# Shaping a nanobody against a Sel1 repeat protein

The target is a Sel1 repeat domain-containing protein from *Gigaspora margarita*.

Target sequence, possibly a single domain: MGNDAGTFNVGLCYKLGTGVEKDEKKAFEYYKKSAEMGVADGMYYVGEFYRLGIVVEKNIDIAFEWYPLLNHILVIEQNMNFFNGYHMINLKILKR

Starting nanobody, numbered sequentially along the chain: EVQLVESGGGLVQPGGSLRLSCAASGRTLSTYLVGWFRQAPGQEREFVALIFIRTGSTDYSDSAKGRFTISRDNAKNTVYLQMNSLKPEDTGVYFCAARDRGEPGYAYWGQGTQVTVSS

Structure prediction before any mutation:
């Protein structure tokens, strides 16, 4: 997980509990790191955490500043496929 | 298109201060996100601080909190990084970068300014 997109994917793993214990605070930390480096998927989730007040105090104005244009977000289309494959591998490892 | 030029780097003793400037030309920064990044030789570029120019809202890396302050002067189309209590680990090339909302990430980068903190 050495690049900005990889940093986002670590955040997603903590959000969903894939291969690690679910931890929304760590998810936010990794989303935030990716967002600070300019990764649109990270910016989107940082915006969502501010919109909903998850981990951080709810703030719609800050959420709006973070949101990218939706056509820049890859998580809806590609991370579901990556996540499903990654999840399957992790389940096999855990059961062994 | 916006062009960014950093300045204000130099050699400073531990505990000292420097103020970096990021002067923009070509377009005003009015709706941009502007960030400061740094890179030491052999290491990956590291986030330092950012400011949303429209609102003045800021954010900092853990290493910068309490020591560095990012600010803007909209009249001069310039963003500053005030760096206090400098440490040898702050040594590196400091870049400013800008993102317009219509872009997926930081599209514009300066060439960098060297900061050296030597004990």
């Amino acid at each position: 997980m050495g690049n900005d997109a990889g940093t986002f994917n670590v955040g997603l793993c903590y959000k969903l509990g894939t291969g690690v214990e679910k931890d929304e605070k760590k998810a936010f930390e990794y989303y935030k790191k990716s967002a600070e480096m300019g990764v649109a998927d990270g910016m989107y989730y940082v915006g969502e955490f501010y919109r909903l007040g998850i981990v951080v105090e709810k703030n719609i104005d800050i959420a709006f500043e973070w949101y990218p244009l939706l056509n820049h977000i890859l998580v809806i289309e590609q991370n579901m496929n990556f996540f499903n494959g990654y999840h399957m591998i992790n389940l096999k490892i855990l059961k062994r | 298109e916006v062009q960014l030029v950093e300045s204000g780097g130099g050699l400073v003793q531990p505990g000292g201060s420097l103020r970096l400037s990021c002067a923009a030309s070509g377009r005003t920064l009015s709706t941009y996100l502007v960030g400061w990044f740094r890179q030491a030789p052999g290491q990956e570029r590291e986030f330092v601080a950012l400011i949303f120019i429209r609102t003045g809202s800021t954010d900092y890396s853990d290493s910068a909190k309490g020591r560095f302050t990012i600010s803007r002067d909209n009249a001069k189309n310039t963003v500053y990084l005030q760096m206090n209590s400098l440490k040898p680990e702050d040594t590196g090339v400091y870049f400013c970068a800008a993102r317009d909302r219509g872009e997926p990430g930081y599209a514009y980068w300066g060439q960098g300014t060297q900061v050296t903190v030597s004990s």

Every structure and outcome here is a computer prediction, untested at the bench.

## 1. Y106R

Y106, in the binder's CDR3 loop, rests against target M37 and G38 and hydrogen-bonds to the backbone of target E36. Swapping it for arginine brings a large predicted loss. The mutant has no reliable binding pose, perhaps because a flexible, charged side chain cannot reproduce the fit of tyrosine's ring and hydroxyl.

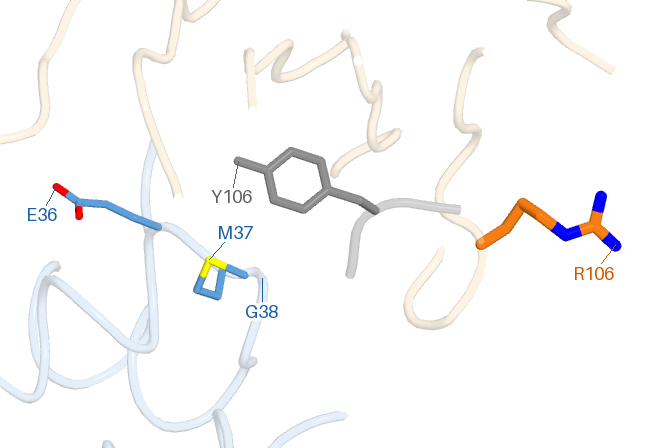
Y106R overlaid on the earlier pose, with the old side chain gray, the new one orange, and target E36, M37 and G38 blue. These views use one predicted model apiece and draw its polar contacts as dashes; only those that persist from model to model count as bonds in the text.

## 2. S57D

This mutant puts aspartate in place of CDR2's S57, which only grazes target I62. The predicted loss is large, and the binder's placement becomes uncertain. A likely cause is repulsion from the nearby target E65.

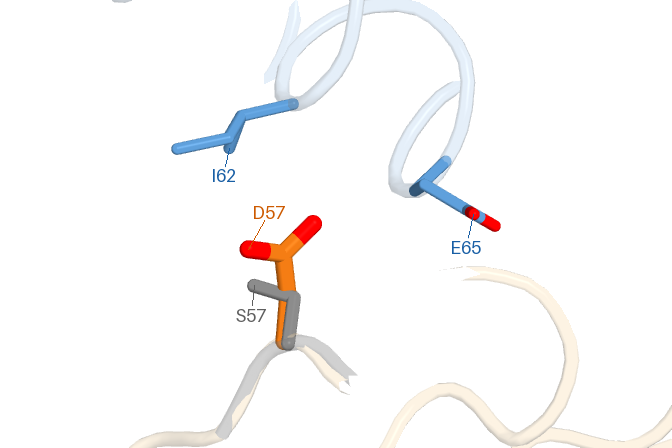
S57D overlaid on the earlier pose, beside target I62 and E65.

## 3. P104G

CDR3's P104, which leans against target H72, becomes glycine. The result is a predicted gain, and P104G enters the working design.

G104 lightly brushes target G38, V39, A40, M43, P68 and H72. Binder R99 gains hydrogen bonds to the target backbone at E65 and W66, and binder R54 forms a salt bridge with target D61. Meanwhile, binder T55 loses its hydrogen bond to target E65, and binder R101 releases the target backbone at F64 and Y67. Removing the rigid proline probably lets the loop settle differently.

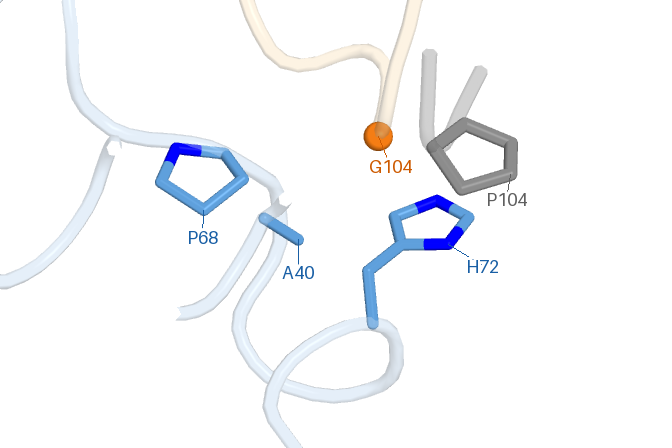
P104G with target A40, P68 and H72.

## 4. S57R

Binder S57, now without a lasting target contact, changes to arginine. This gives a predicted gain and is carried forward.

R57 lies against target I62. Binder G104 gains a backbone hydrogen bond with target P68, while binder G102 loses one with target L69 and binder R101 loses its salt bridge to target E65. Arginine's reach and positive charge plausibly suit this acidic neighborhood, which would also explain the aspartate result.

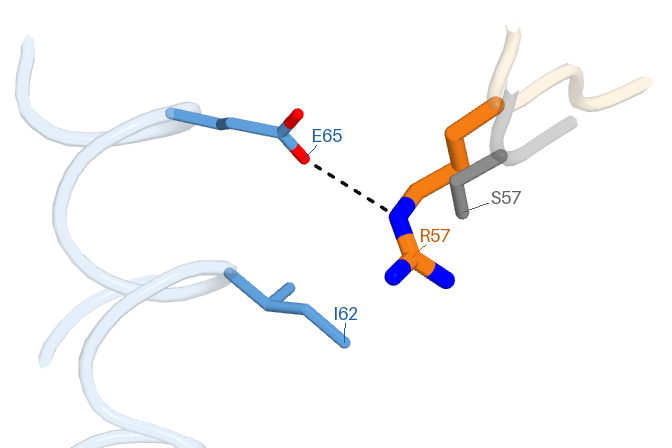
S57R with target I62 and E65.

## 5. L33I and D59G

Two binder positions change together. L33 in CDR1 has no consistent contact, while D59 in CDR2 forms a salt bridge with target K32, close to the like charge of target E36. The pair produces a predicted loss and is dropped.

Neither new residue engages the target, and the binder shifts. Its R99 and G104 lose their recently gained hydrogen bonds, although R99 and R101 find the target backbone at A35 and F64, respectively. Removing the side chain at 59 may release an anchor, but L33I could also contribute.

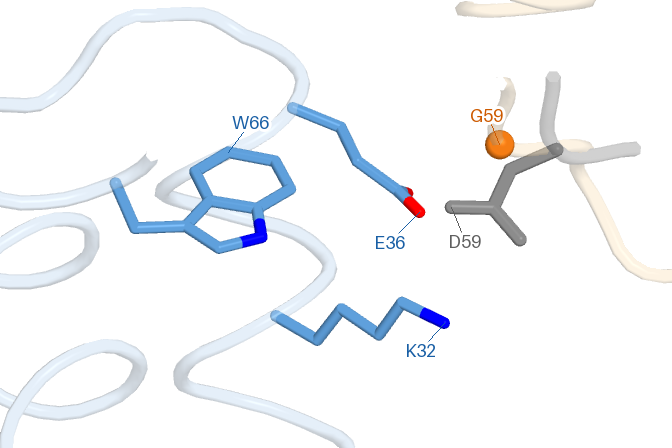
D59G with target K32, E36 and W66.

## 6. F52Y

The ring of CDR2's F52 sits against target E65 and W66, and tyrosine adds a hydroxyl to it. A large predicted loss follows, with no dependable pose. The site may lack the room or a hydrogen-bond partner for that polar tip.

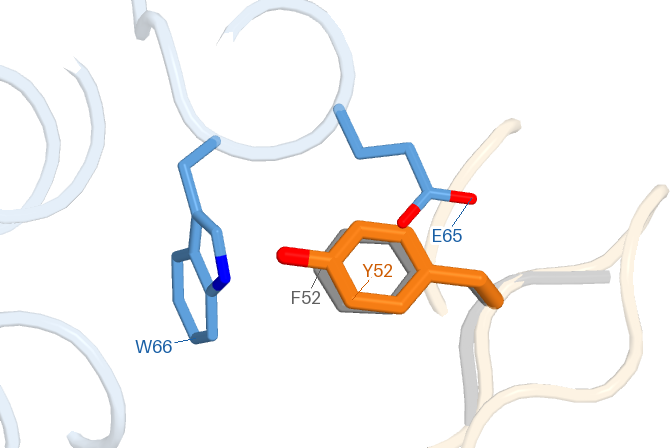
F52Y overlaid on the earlier pose, beside target E65 and W66.

## 7. D59N

Asparagine removes the charge from binder D59, which pairs with target K32 near target E36. The prediction is essentially unchanged, so the working design keeps aspartate.

N59 hydrogen-bonds to target E36, and binder R54 loses its salt bridge to target E65. The new bond and reduced repulsion may offset the missing charge pairs.

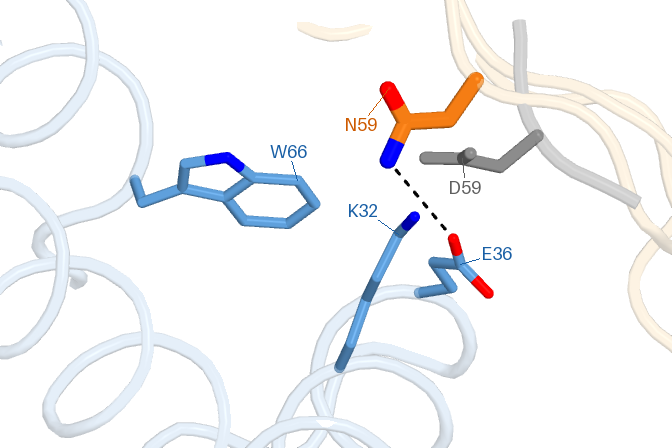
D59N with target K32, E36 and W66.

## 8. F52I and R57V

Branched aliphatic side chains replace binder F52, which touches target E65 and W66, and binder R57, which touches target I62. Together they cause a large predicted loss and leave the binding mode unresolved. The missing ring, the missing arginine or both could be responsible.

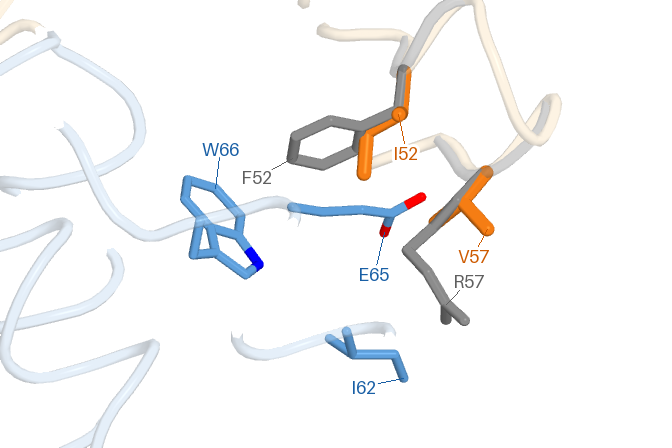
F52I and R57V overlaid on the earlier pose, beside target I62, E65 and W66.

## 9. L50W

CDR2's L50, resting against target E36, grows into tryptophan. This mutant shows a predicted loss.

W50 touches target E36 and W66 and hydrogen-bonds to E36, so the contacts alone do not explain the outcome. The bulky ring may be costly to accommodate.

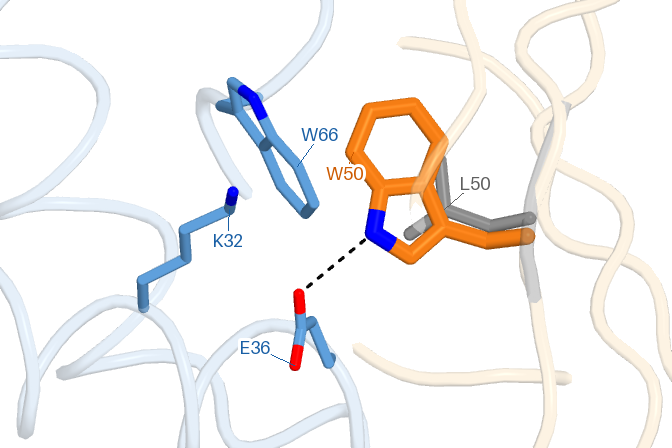
L50W with target K32, E36 and W66.

## 10. G102S

CDR3's G102 skims target P68, L69 and L70. Replacing it with serine yields no clear predicted gain or loss, and the working design stays as it is.

S102 grazes only target L69, the pose moves, and the links from binder R54 to target E65 and from binder G104 to target P68 disappear. Those links may be dispensable.

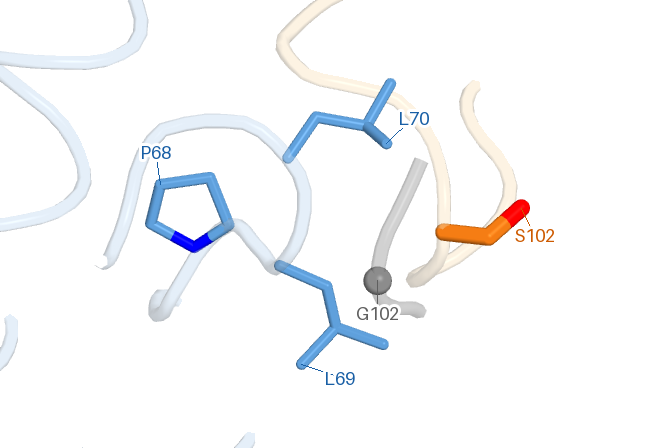
G102S with target P68, L69 and L70.

## 11. Y106F

Phenylalanine removes the hydroxyl from binder Y106, which bonds to the target backbone at E36 and covers M37 and G38. The outcome is a predicted loss.

The ring keeps its contacts, but the hydrogen bond is gone, as is the salt bridge from binder R54 to target E65. Alongside the larger loss with arginine, this suggests that ring and hydroxyl both contribute.

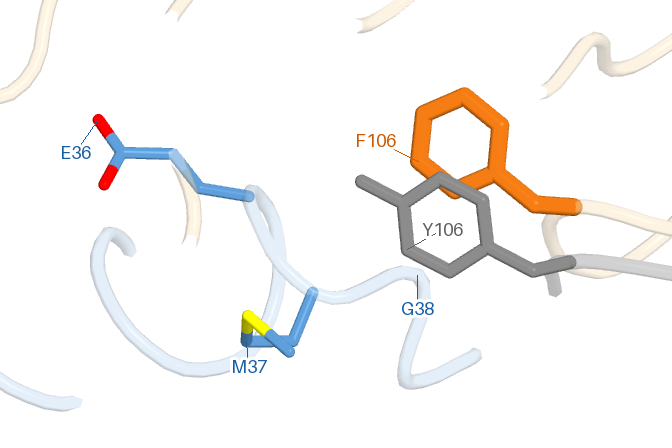
Y106F with target E36, M37 and G38.

## 12. F52L and G104L

Leucine replaces both binder F52, which lies against target E65 and W66, and binder G104, whose backbone bonds to that of target P68. The predicted loss is large, and no trustworthy pose emerges. Losing the aromatic ring is a plausible cause, but its effect cannot be separated from that of G104L.

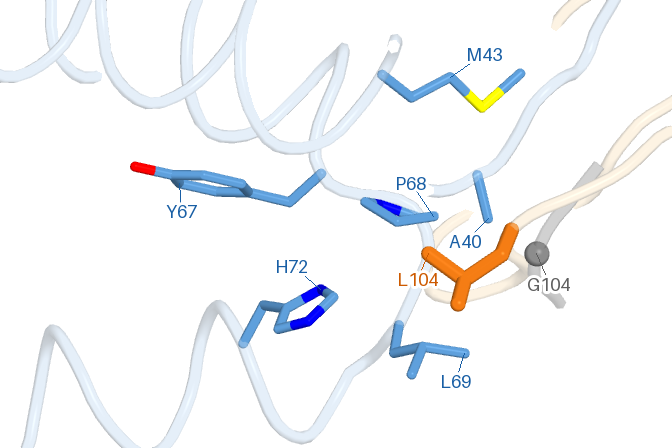
G104L overlaid on the earlier pose, beside target A40, M43, Y67, P68, L69 and H72.

## 13. Y32D and G102S

CDR1's Y32, which has no persistent target contact, becomes aspartate, while binder G102, lightly touching target P68 through L70, becomes serine. The combination delivers a predicted gain, and both substitutions join the working design.

Neither new residue holds a contact, and the same links vanish as with G102S alone. Since that single substitution made little difference, Y32D probably matters, by itself or together with serine. The contacts do not reveal why.

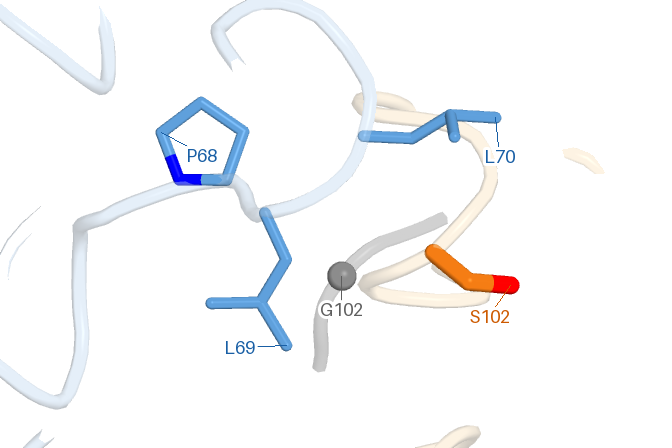
G102S with target P68, L69 and L70.

## 14. G104H

Histidine replaces binder G104, now in faint contact with target G38, A40, M43, P68 and N71. Predicted binding holds about level, and glycine stays.

H104 just brushes target G38 and A40, while binder R101 gains contact with target I73. A larger side chain apparently can fit here.

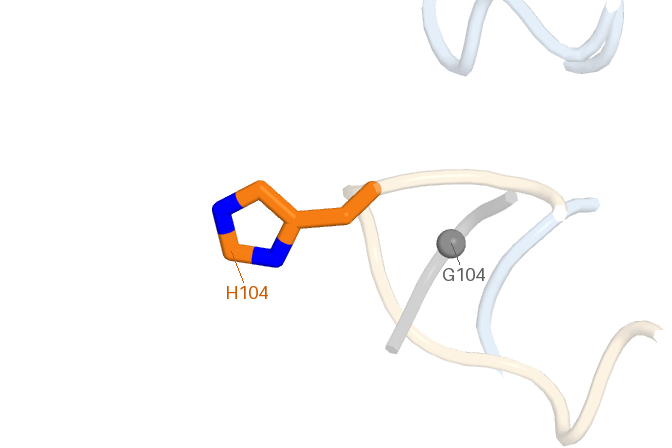
G104H, with the earlier binder overlaid on the new pose and no target residue near enough to draw.

## 15. G104D

The same binder glycine, with its glancing contacts around target A40 and P68, becomes aspartate. This brings a large predicted loss, with no settled pose. Because histidine is tolerated, the likelier problem is negative charge beside a mostly nonpolar patch rather than size.

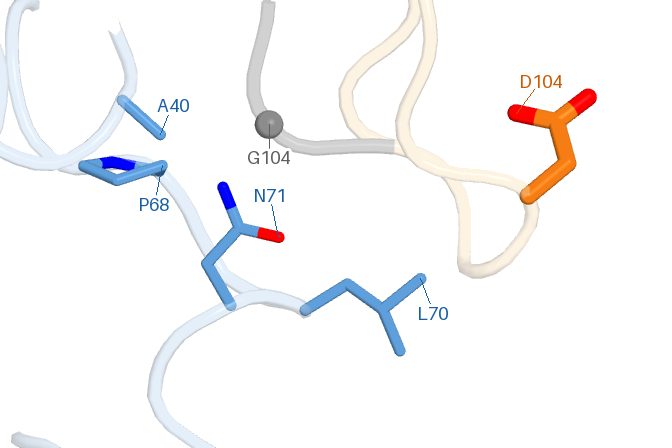
G104D overlaid on the earlier pose, beside target A40, P68, L70 and N71.

## 16. D32E and F52Y

Binder D32, which has no regular target partner, lengthens to glutamate, while binder F52, against target E65 and W66, becomes tyrosine. The mutant suffers a large predicted loss and cannot be placed reliably. F52Y did the same alone, making it the likelier cause, while the effect of D32E remains unknown.

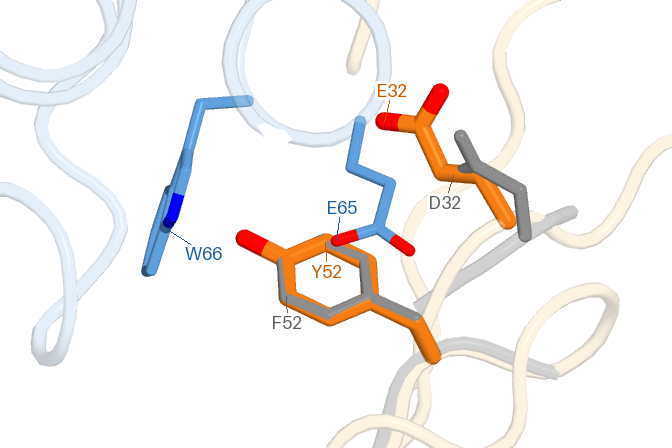
F52Y and D32E overlaid on the earlier pose, with target E65 and W66.

## What this target wants from a binder

The best design carries Y32D, S57R, G102S and P104G, a large predicted gain over the start with a confidently modelled interface.

Final sequence: EVQLVESGGGLVQPGGSLRLSCAASGRTLSTDLVGWFRQAPGQEREFVALIFIRTGRTDYSDSAKGRFTISRDNAKNTVYLQMNSLKPEDTGVYFCAARDRSEGGYAYWGQGTQVTVSS

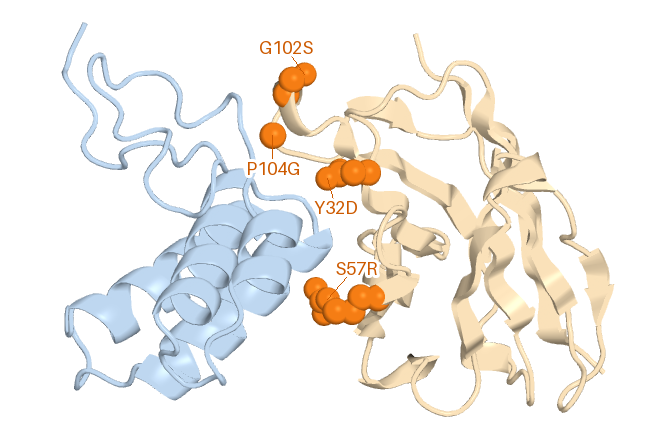
The final complex, with the target pale blue, the binder pale orange and side chains that differ from the start as orange spheres.

Around target I62, E65 and W66, the predictions favor an aromatic ring with polar and positive neighbors. Binder F52 covers E65 and W66, and every mutant that replaces it shows a large predicted loss. Binder T55 hydrogen-bonds to target E65 in the final model, while binder R57 forms a salt bridge with it and lies along target I62.

At target E36 through G38, they favor tyrosine at binder position 106, supported by binder L50 and framework residues F37 and F47. Binder position 59 accepts either aspartate, pairing with target K32, or asparagine, bonding to target E36.

Along the target backbone from F64 to Y67, the binder's R99 and R101 supply hydrogen bonds, though neither is tested by substitution. In the same binder loop, glycine at 104 is favored over proline, and histidine is tolerated. Binder D32 and S102 are favored as a pair, without an explanation in the contacts.

The predictions argue against aspartate at binder position 57 or 104, tryptophan at 50, and even conservative changes to F52 or Y106.